Designing a minibinder against a DUF4160 domain-containing protein

This site on a DUF4160 domain-containing protein from Betaproteobacteria mixes aromatic and aliphatic side chains with histidines and charged groups, spread over strands and loops. A binder must cover the nonpolar surface while finding partners for the polar groups it takes out of water.

Target sequence: MDSAIYRFKGFRIALFYGDHPPPHVHLLGPGVKVLIEVESAKVKGRCDPKTLAEARAWIAAHQAEVMEIWQQRGAKR

Starting binder, 74 residues: SRAFLRAILALAARGNEETAFNEVVDFAESLNQQIIALEERLRTAGGGEARRIRRRIRELKEDLEAAHDVRYRL

Co-folded model of the target and the binder:
Amino acid sequence: MDSAIYRFKGFRIALFYGDHPPPHVHLLGPGVKVLIEVESAKVKGRCDPKTLAEARAWIAAHQAEVMEIWQQRGAKR
Amino acid sequence: SRAFLRAILALAARGNEETAFNEVVDFAESLNQQIIALEERLRTAGGGEARRIRRRIRELKEDLEAAHDVRYRL
Repeated sequence: MDSAIYRFKGFRIALFYGDHPPPHVHLLGPGVKVLIEVESAKVKGRCDPKTLAEARAWIAAHQAEVMEIWQQRGAKR
Repeated sequence: SRAFLRAILALAARGNEETAFNEVVDFAESLNQQIIALEERLRTAGGGEARRIRRRIRELKEDLEAAHDVRYRL
């Protein structure tokens, strides 16, 4: 088991224990370290637009699942 | 770990904000993966080993919280 909840094309979407609200994930990979807010899709960091669009689309399609994992890992601290 | 996080903050203060952000995120991911590995070991650990693992997890979570605070400032 690792931090990644989804992998595509050498990138990963990861959730960390005890992170700051609002609920967000990390898009990580070669040259990419980006924060993506789960509900607003707001982005912090630089990323190729096609790679970012794929990550945002996946998050939007799986928003309920991602929010559940966030609550289990992050919300308590 | 506090020394490393202070070094990251110093890096950002000197104008290397992107590098500092990337380094603290890498550090946080490393800590997070260590916690996950220890949680898995804890499932089958007992007695003194379990107590040592729980203590290590607590220490890692404290370091991870500090890393998140540094990242949040950047």

The binder's second helix (including positions 18 to 39) and third helix (including 61 to 72) face the target. All structures and binding outcomes here are computed predictions, not measurements. Each candidate is made from the current lead, initially the starting binder, and compared with it.

1. Is Val25Ile/Leu64Phe predicted to be favourable or unfavourable for binding? Unfavourable. Binder Ile25 keeps valine's contact with target Lys33 and reaches His26, while Phe64 leaves target Tyr17 for Phe16 and Asp19. Elsewhere, binder Ala28 loses target Phe16 and binder Phe21 loses target Leu35, suggesting that the added bulk disturbs the surrounding fit.

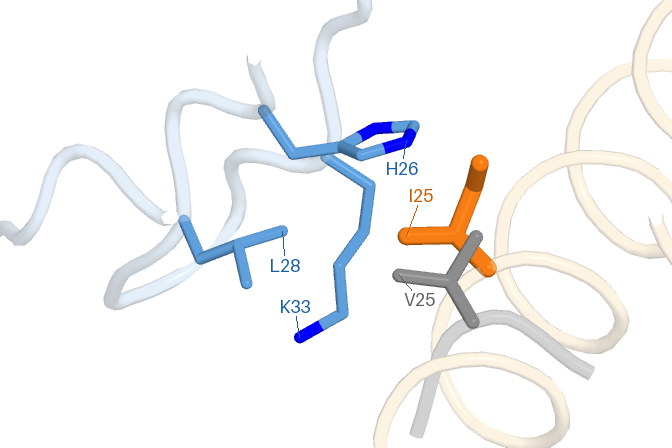
Val25Ile, with the old side chain gray, the new one orange, and target His26, Leu28 and Lys33 blue. Here and below, any dashes link polar atoms that lie close in one sampled model; only those that persist from model to model count as bonds in the text.

2. What is the predicted binding consequence of Asn32Trp/His68Asn? Decline, and a large one. Binder Asn32 and His68 both hydrogen-bond to the backbone of target Tyr17. Asn68 retains that bond, but Trp32 only lies against target Tyr17 and Arg73. The binder docks differently, perhaps because the indole cannot fit where the small amide sits.

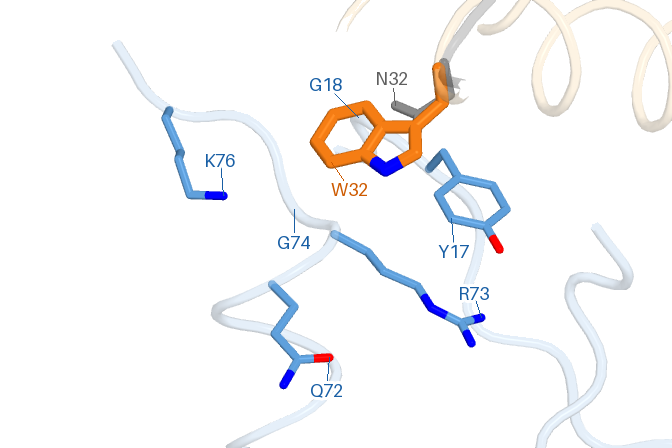
Asn32Trp near target Tyr17, Gly18 and Arg73, with the old binder laid onto the new pose.

3. In modelled binding, is Glu18Asn/Tyr72Gly an improvement or a regression? A regression. The binder gives up the salt bridge from Glu18 to target Arg46 and the packing of Tyr72 against target His20. Neither new residue makes a lasting contact, and glycine may also loosen the third helix.

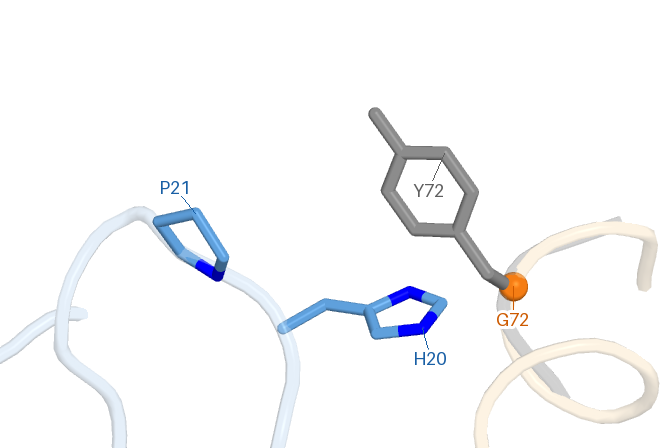
Tyr72Gly beside target His20 and Pro21.

4. Is Leu64Phe/His68Asn expected to be deleterious to binding? Yes, severely. In the current lead, Leu64 touches target Tyr17, while His68 engages target Phe16, Tyr17 and Asp19. Both replacements thus face the same target loop, but the candidate cannot be placed reliably, so its new contacts are unknown.

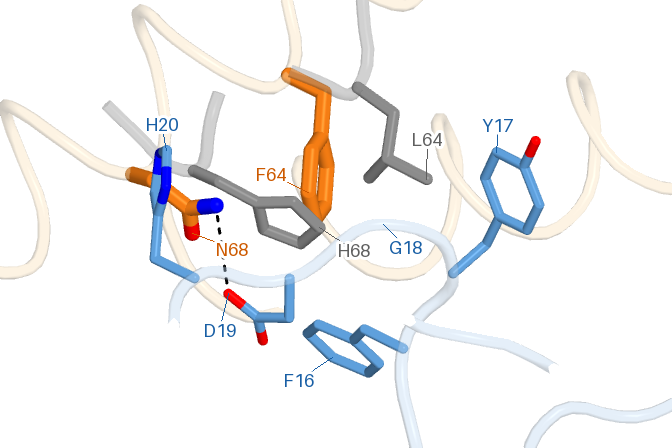
Leu64Phe/His68Asn with the target loop from Phe16 to His20.

5. Is predicted binding up, down or flat after Leu64Met/Arg71Glu? Down. Binder Met64 spreads across target Phe16, Tyr17 and Gly18, and Glu71 hydrogen-bonds to target His26. However, the charge reversal removes the salt bridge to target Asp19, and binder His68 loses its bond to the target backbone. These losses plausibly outweigh the extra packing.

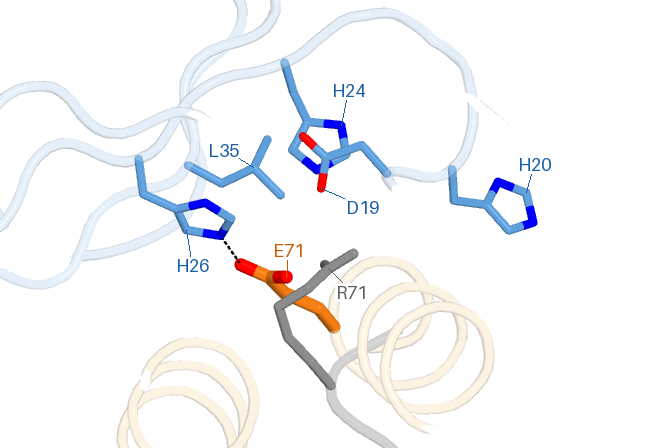
Arg71Glu among target Asp19, His20, His24, His26 and Leu35.

6. Does modelled binding go down after Asn32Gln/His68Tyr? Yes, a long way. Both new residues still hydrogen-bond to the backbone of target Tyr17, and Tyr68 covers the target loop from Phe16 to His20. Yet binder Ile35, Lys61 and Leu64 all lose contact with target Tyr17. Enlarging both side chains at once may crowd this loop.

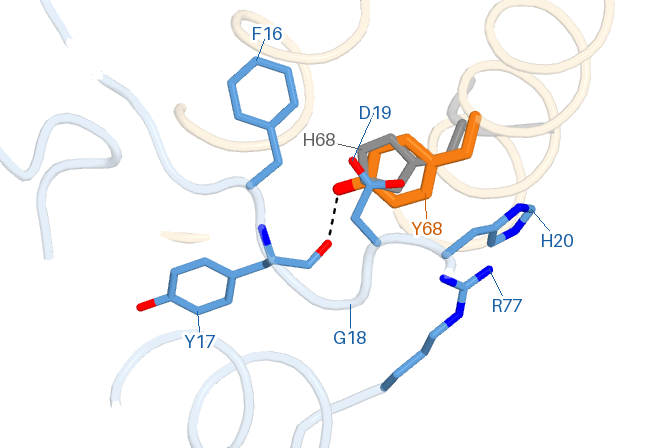
His68Tyr with target Phe16 through His20 and Arg77.

7. Does the prediction make Gln33Glu/His68Asn favourable or unfavourable for binding? Strongly unfavourable. Binder Glu33 settles against target Asp2, which glutamine only grazes. Asn68 bonds to the target backbone but lacks histidine's packing against target Phe16 and its hydrogen bond to Asp19. His68Asn has now fared badly with different partners, which casts suspicion on it without isolating it.

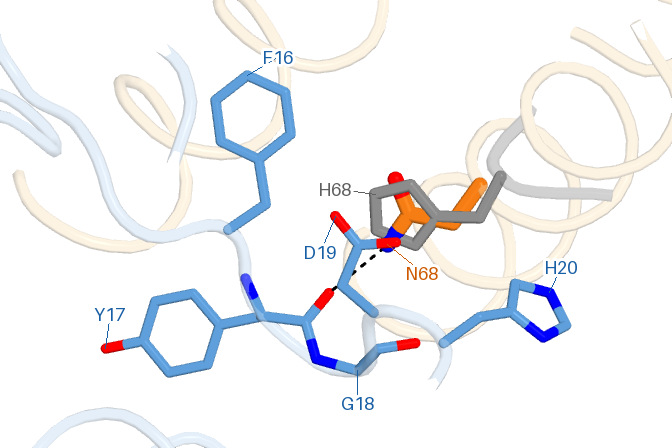
His68Asn beside target Phe16, Tyr17, Gly18, Asp19 and His20.

8. What word sums up the expected effect of Ala28Met/Glu29Gln on binding? Decline, and it is steep. Binder Ala28 and Glu29 both rest against target Phe16, and Glu29 forms a salt bridge with target Arg12. No dependable binding arrangement emerges for the candidate. Crowding by methionine and loss of the charge are both possible causes.

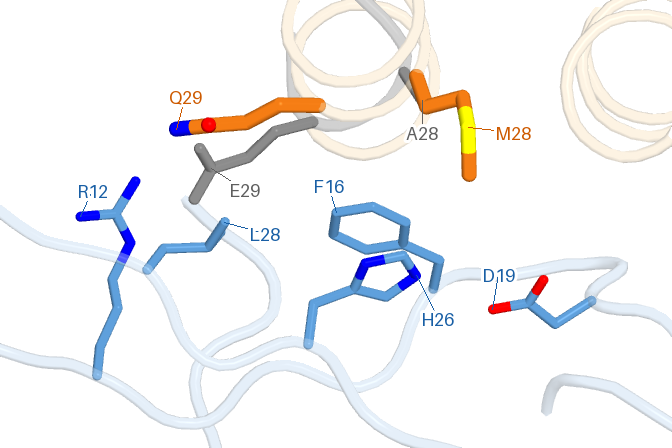
Ala28Met/Glu29Gln with target Arg12, Phe16, Asp19, His26 and Leu28.

9. Is Ala28Glu/Ile36Leu a predicted improvement or regression in binding over the current lead? A regression. Binder Glu28 still touches target Phe16 but brings a negative charge close to target Asp19, a likely source of repulsion. Leu36 keeps target Met1 and trades Asp2 for Ser3, while binder Asn32 loses its hydrogen bond to that serine.

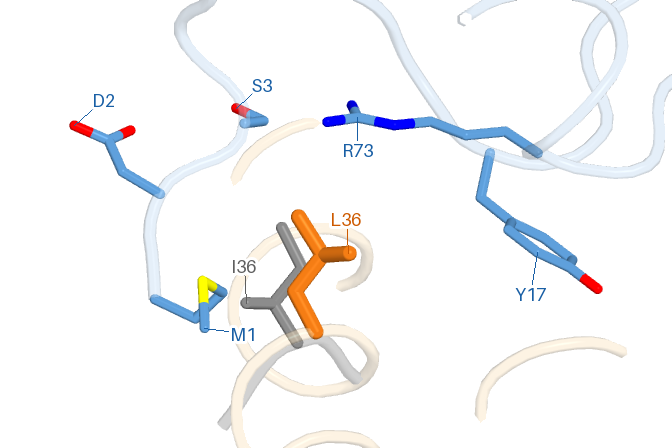
Ile36Leu near target Met1, Asp2, Ser3 and Tyr17.

10. Is Glu18Arg/Leu74Arg deleterious to computed binding? Yes, highly. Neither arginine finds a steady partner. The binder loses its salt bridge to target Arg46, along with the backbone hydrogen bond from its terminal Leu74 to target Lys44. Positive charges are probably poor company for these basic target residues.

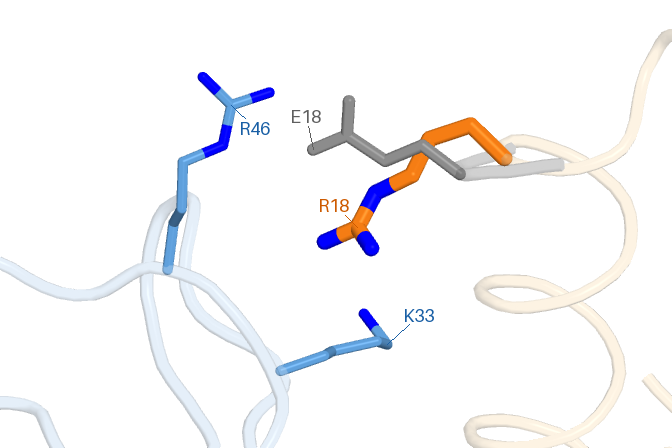
Glu18Arg with target Lys33 and Arg46.

11. Up, down or flat: where does modelled binding go after Glu29Gln/Lys61Glu? Far down. The replacements remove the charge that pairs with target Arg12 and the lysine that lies against target Tyr17. The candidate's position on the target is too uncertain for contacts to show which matters more.

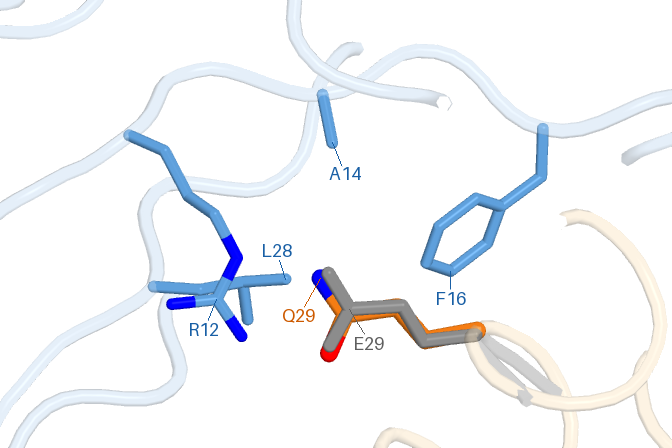
Glu29Gln near target Arg12, Phe16 and Leu28, with the candidate laid onto the earlier design's pose.

12. Does predicted binding fall after Phe21Trp/Glu65Tyr? No, it rises, and this candidate becomes the current lead. Binder Trp21 keeps the packing against target Leu35 and Lys44 and adds a hydrogen bond to the Lys33 backbone, which a phenyl ring cannot supply. Tyr65 reaches target Tyr17, Gly18 and Arg77, where glutamate has no stable contact. Either replacement, or both, could explain the gain.

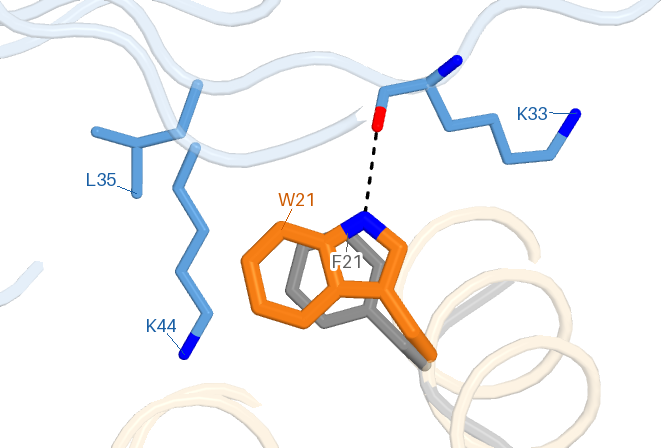
Phe21Trp beside target Lys33, Leu35 and Lys44.

13. Is Glu29Gln/Glu39Asp favourable or unfavourable for computed binding? Unfavourable. Binder Asp39 gains a hydrogen bond to target Tyr17, which glutamate only brushes. Gln29 keeps its packing and bonds to target Ser3, as binder Asn32 lets that serine go. The salt bridge to target Arg12 disappears, and the new hydrogen bonds apparently do not compensate.

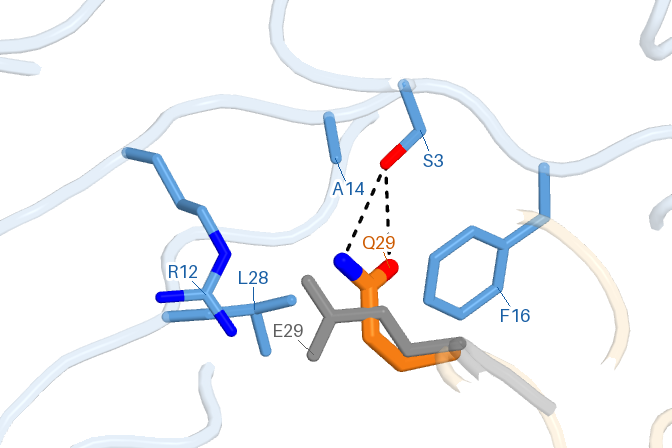
Glu29Gln among target Ser3, Arg12, Phe16 and Leu28.

14. In brief, what is the modelled binding consequence of Glu29Lys/Leu74Met? A large decline. The current lead uses these positions to hold target Arg12 and Lys44, and the candidate yields no trustworthy complex. Repulsion between binder Lys29 and target Arg12 is a reasonable guess, though Met74 may contribute.

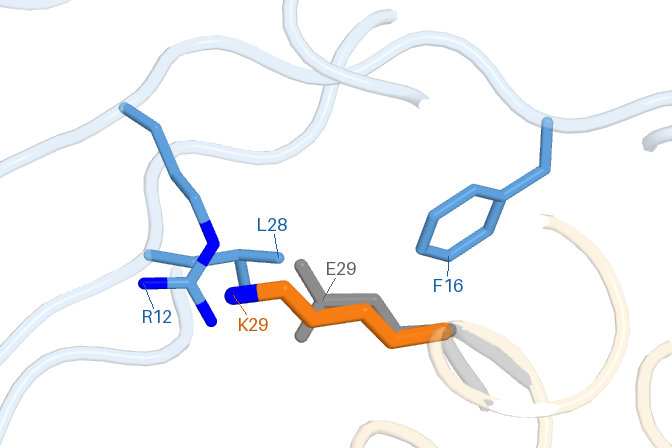
Glu29Lys near target Arg12, Phe16 and Leu28, with the candidate laid onto the earlier design's pose.

15. For predicted binding, is Arg71Lys/Tyr72Arg an improvement or a regression? Neither; it performs about on par and is not carried forward. Binder Lys71 preserves the salt bridge to target Asp19 and hydrogen-bonds to His26, while Arg72 keeps target His20 and adds Pro21. Binder Asp69 loses its links to target His20 and Arg77, so gains and losses may cancel.

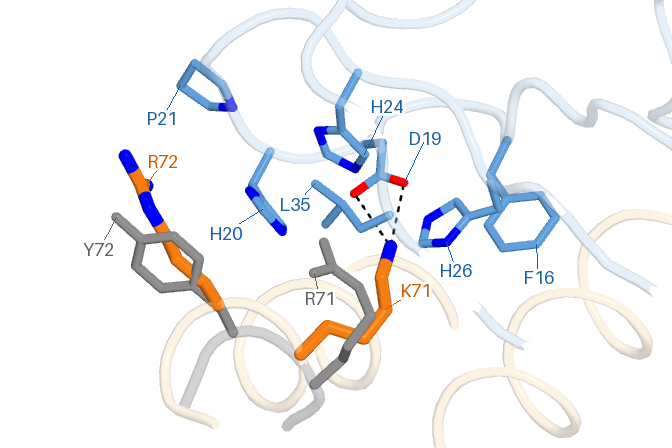
Arg71Lys/Tyr72Arg with target Asp19, His20, Pro21, His24 and His26.

16. Is Arg71His/Leu74Asp predicted to harm binding? Yes, greatly. Histidine is shorter than arginine and mostly neutral, so it is unlikely to sustain the salt bridge to target Asp19. Asp74 alters the residue whose backbone bonds to target Lys44. With no reliable placement of the candidate, the cause remains uncertain.

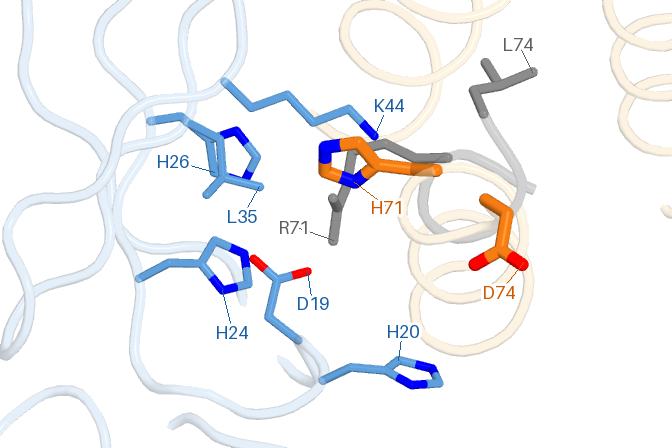
Arg71His/Leu74Asp with target Asp19, His24, His26, Leu35 and Lys44.

17. Is expected binding up, down or flat after His68Tyr/Arg71Lys? Up, and both replacements join the current lead. Binder Tyr68 keeps the bond to the target Tyr17 backbone and lies along Phe16 through Asp19. Lys71 retains the salt bridge to target Asp19 and adds hydrogen bonds to His24 and His26. These replacements bring no gain with other partners in candidates 6 and 15, so their value appears to depend on context.

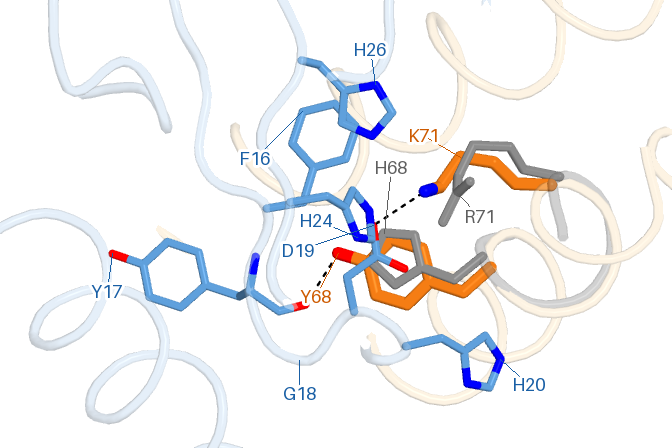
His68Tyr/Arg71Lys with target Phe16 through His20, His24 and His26.

18. Does computed binding drop after Asn22Phe/Lys61Tyr? No, it goes up, and the candidate becomes the current lead. Binder Phe22 extends asparagine's contact with target Lys33 to Gly31 and Val32. Tyr61 rests against target Lys76, replacing a hydrogen bond to that residue's backbone. Broader aromatic packing is a plausible reason, although the rings' contributions cannot be separated.

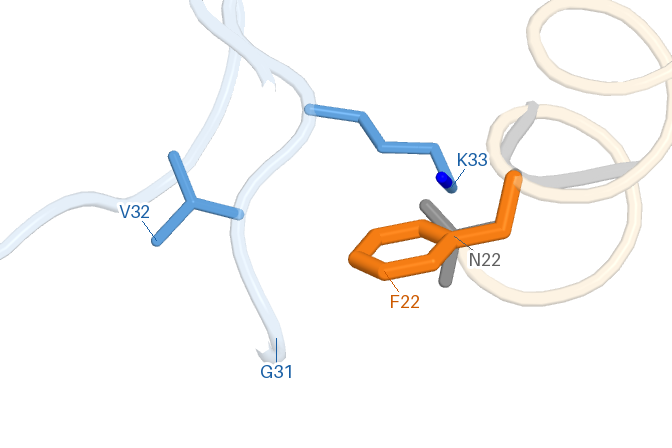
Asn22Phe beside target Gly31, Val32 and Lys33.

Candidate 18 is the best design overall, carrying Phe21Trp/Asn22Phe/Lys61Tyr/Glu65Tyr/His68Tyr/Arg71Lys. It is predicted to bind far better than the starting binder, and its interface is modelled with confidence.

Final sequence: SRAFLRAILALAARGNEETAWFEVVDFAESLNQQIIALEERLRTAGGGEARRIRRRIRELYEDLYAAYDVKYRL

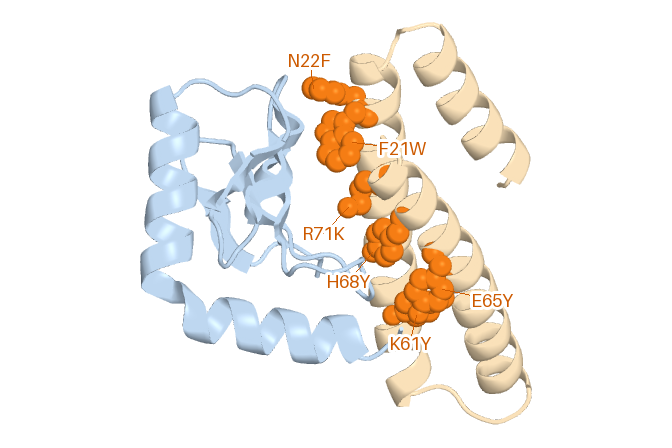
The whole final complex, with the target pale blue, the binder pale orange and side chains that differ from the start as orange spheres.

The predictions favour a binder that combines matched charges with broad aromatic packing. They favour glutamate at binder position 29 opposite target Arg12, and lysine or arginine at 71 opposite target Asp19. Binder Asp26 also pairs with target Lys33, though no candidate tests it. Against the target loop from Phe16 to His20, the preferred binder has a small Ala28, keeps Asn32 for its bond to the target backbone, and presents tyrosines at 68 and 72, with Tyr68 favoured in the company of Asn32 and Lys71. Farther out, binder Trp21 and Phe22 cover the target strands around Lys33, while Tyr61 and Tyr65 meet target Lys76 and Arg77.

The predictions disfavour removing or reversing the charges at binder positions 18, 29 and 71, enlarging the side chains at 28, 32 or 64, placing asparagine at 68 or glycine at 72, and replacing Leu74. Because every replacement is tested with a partner, these preferences for individual positions remain inferences.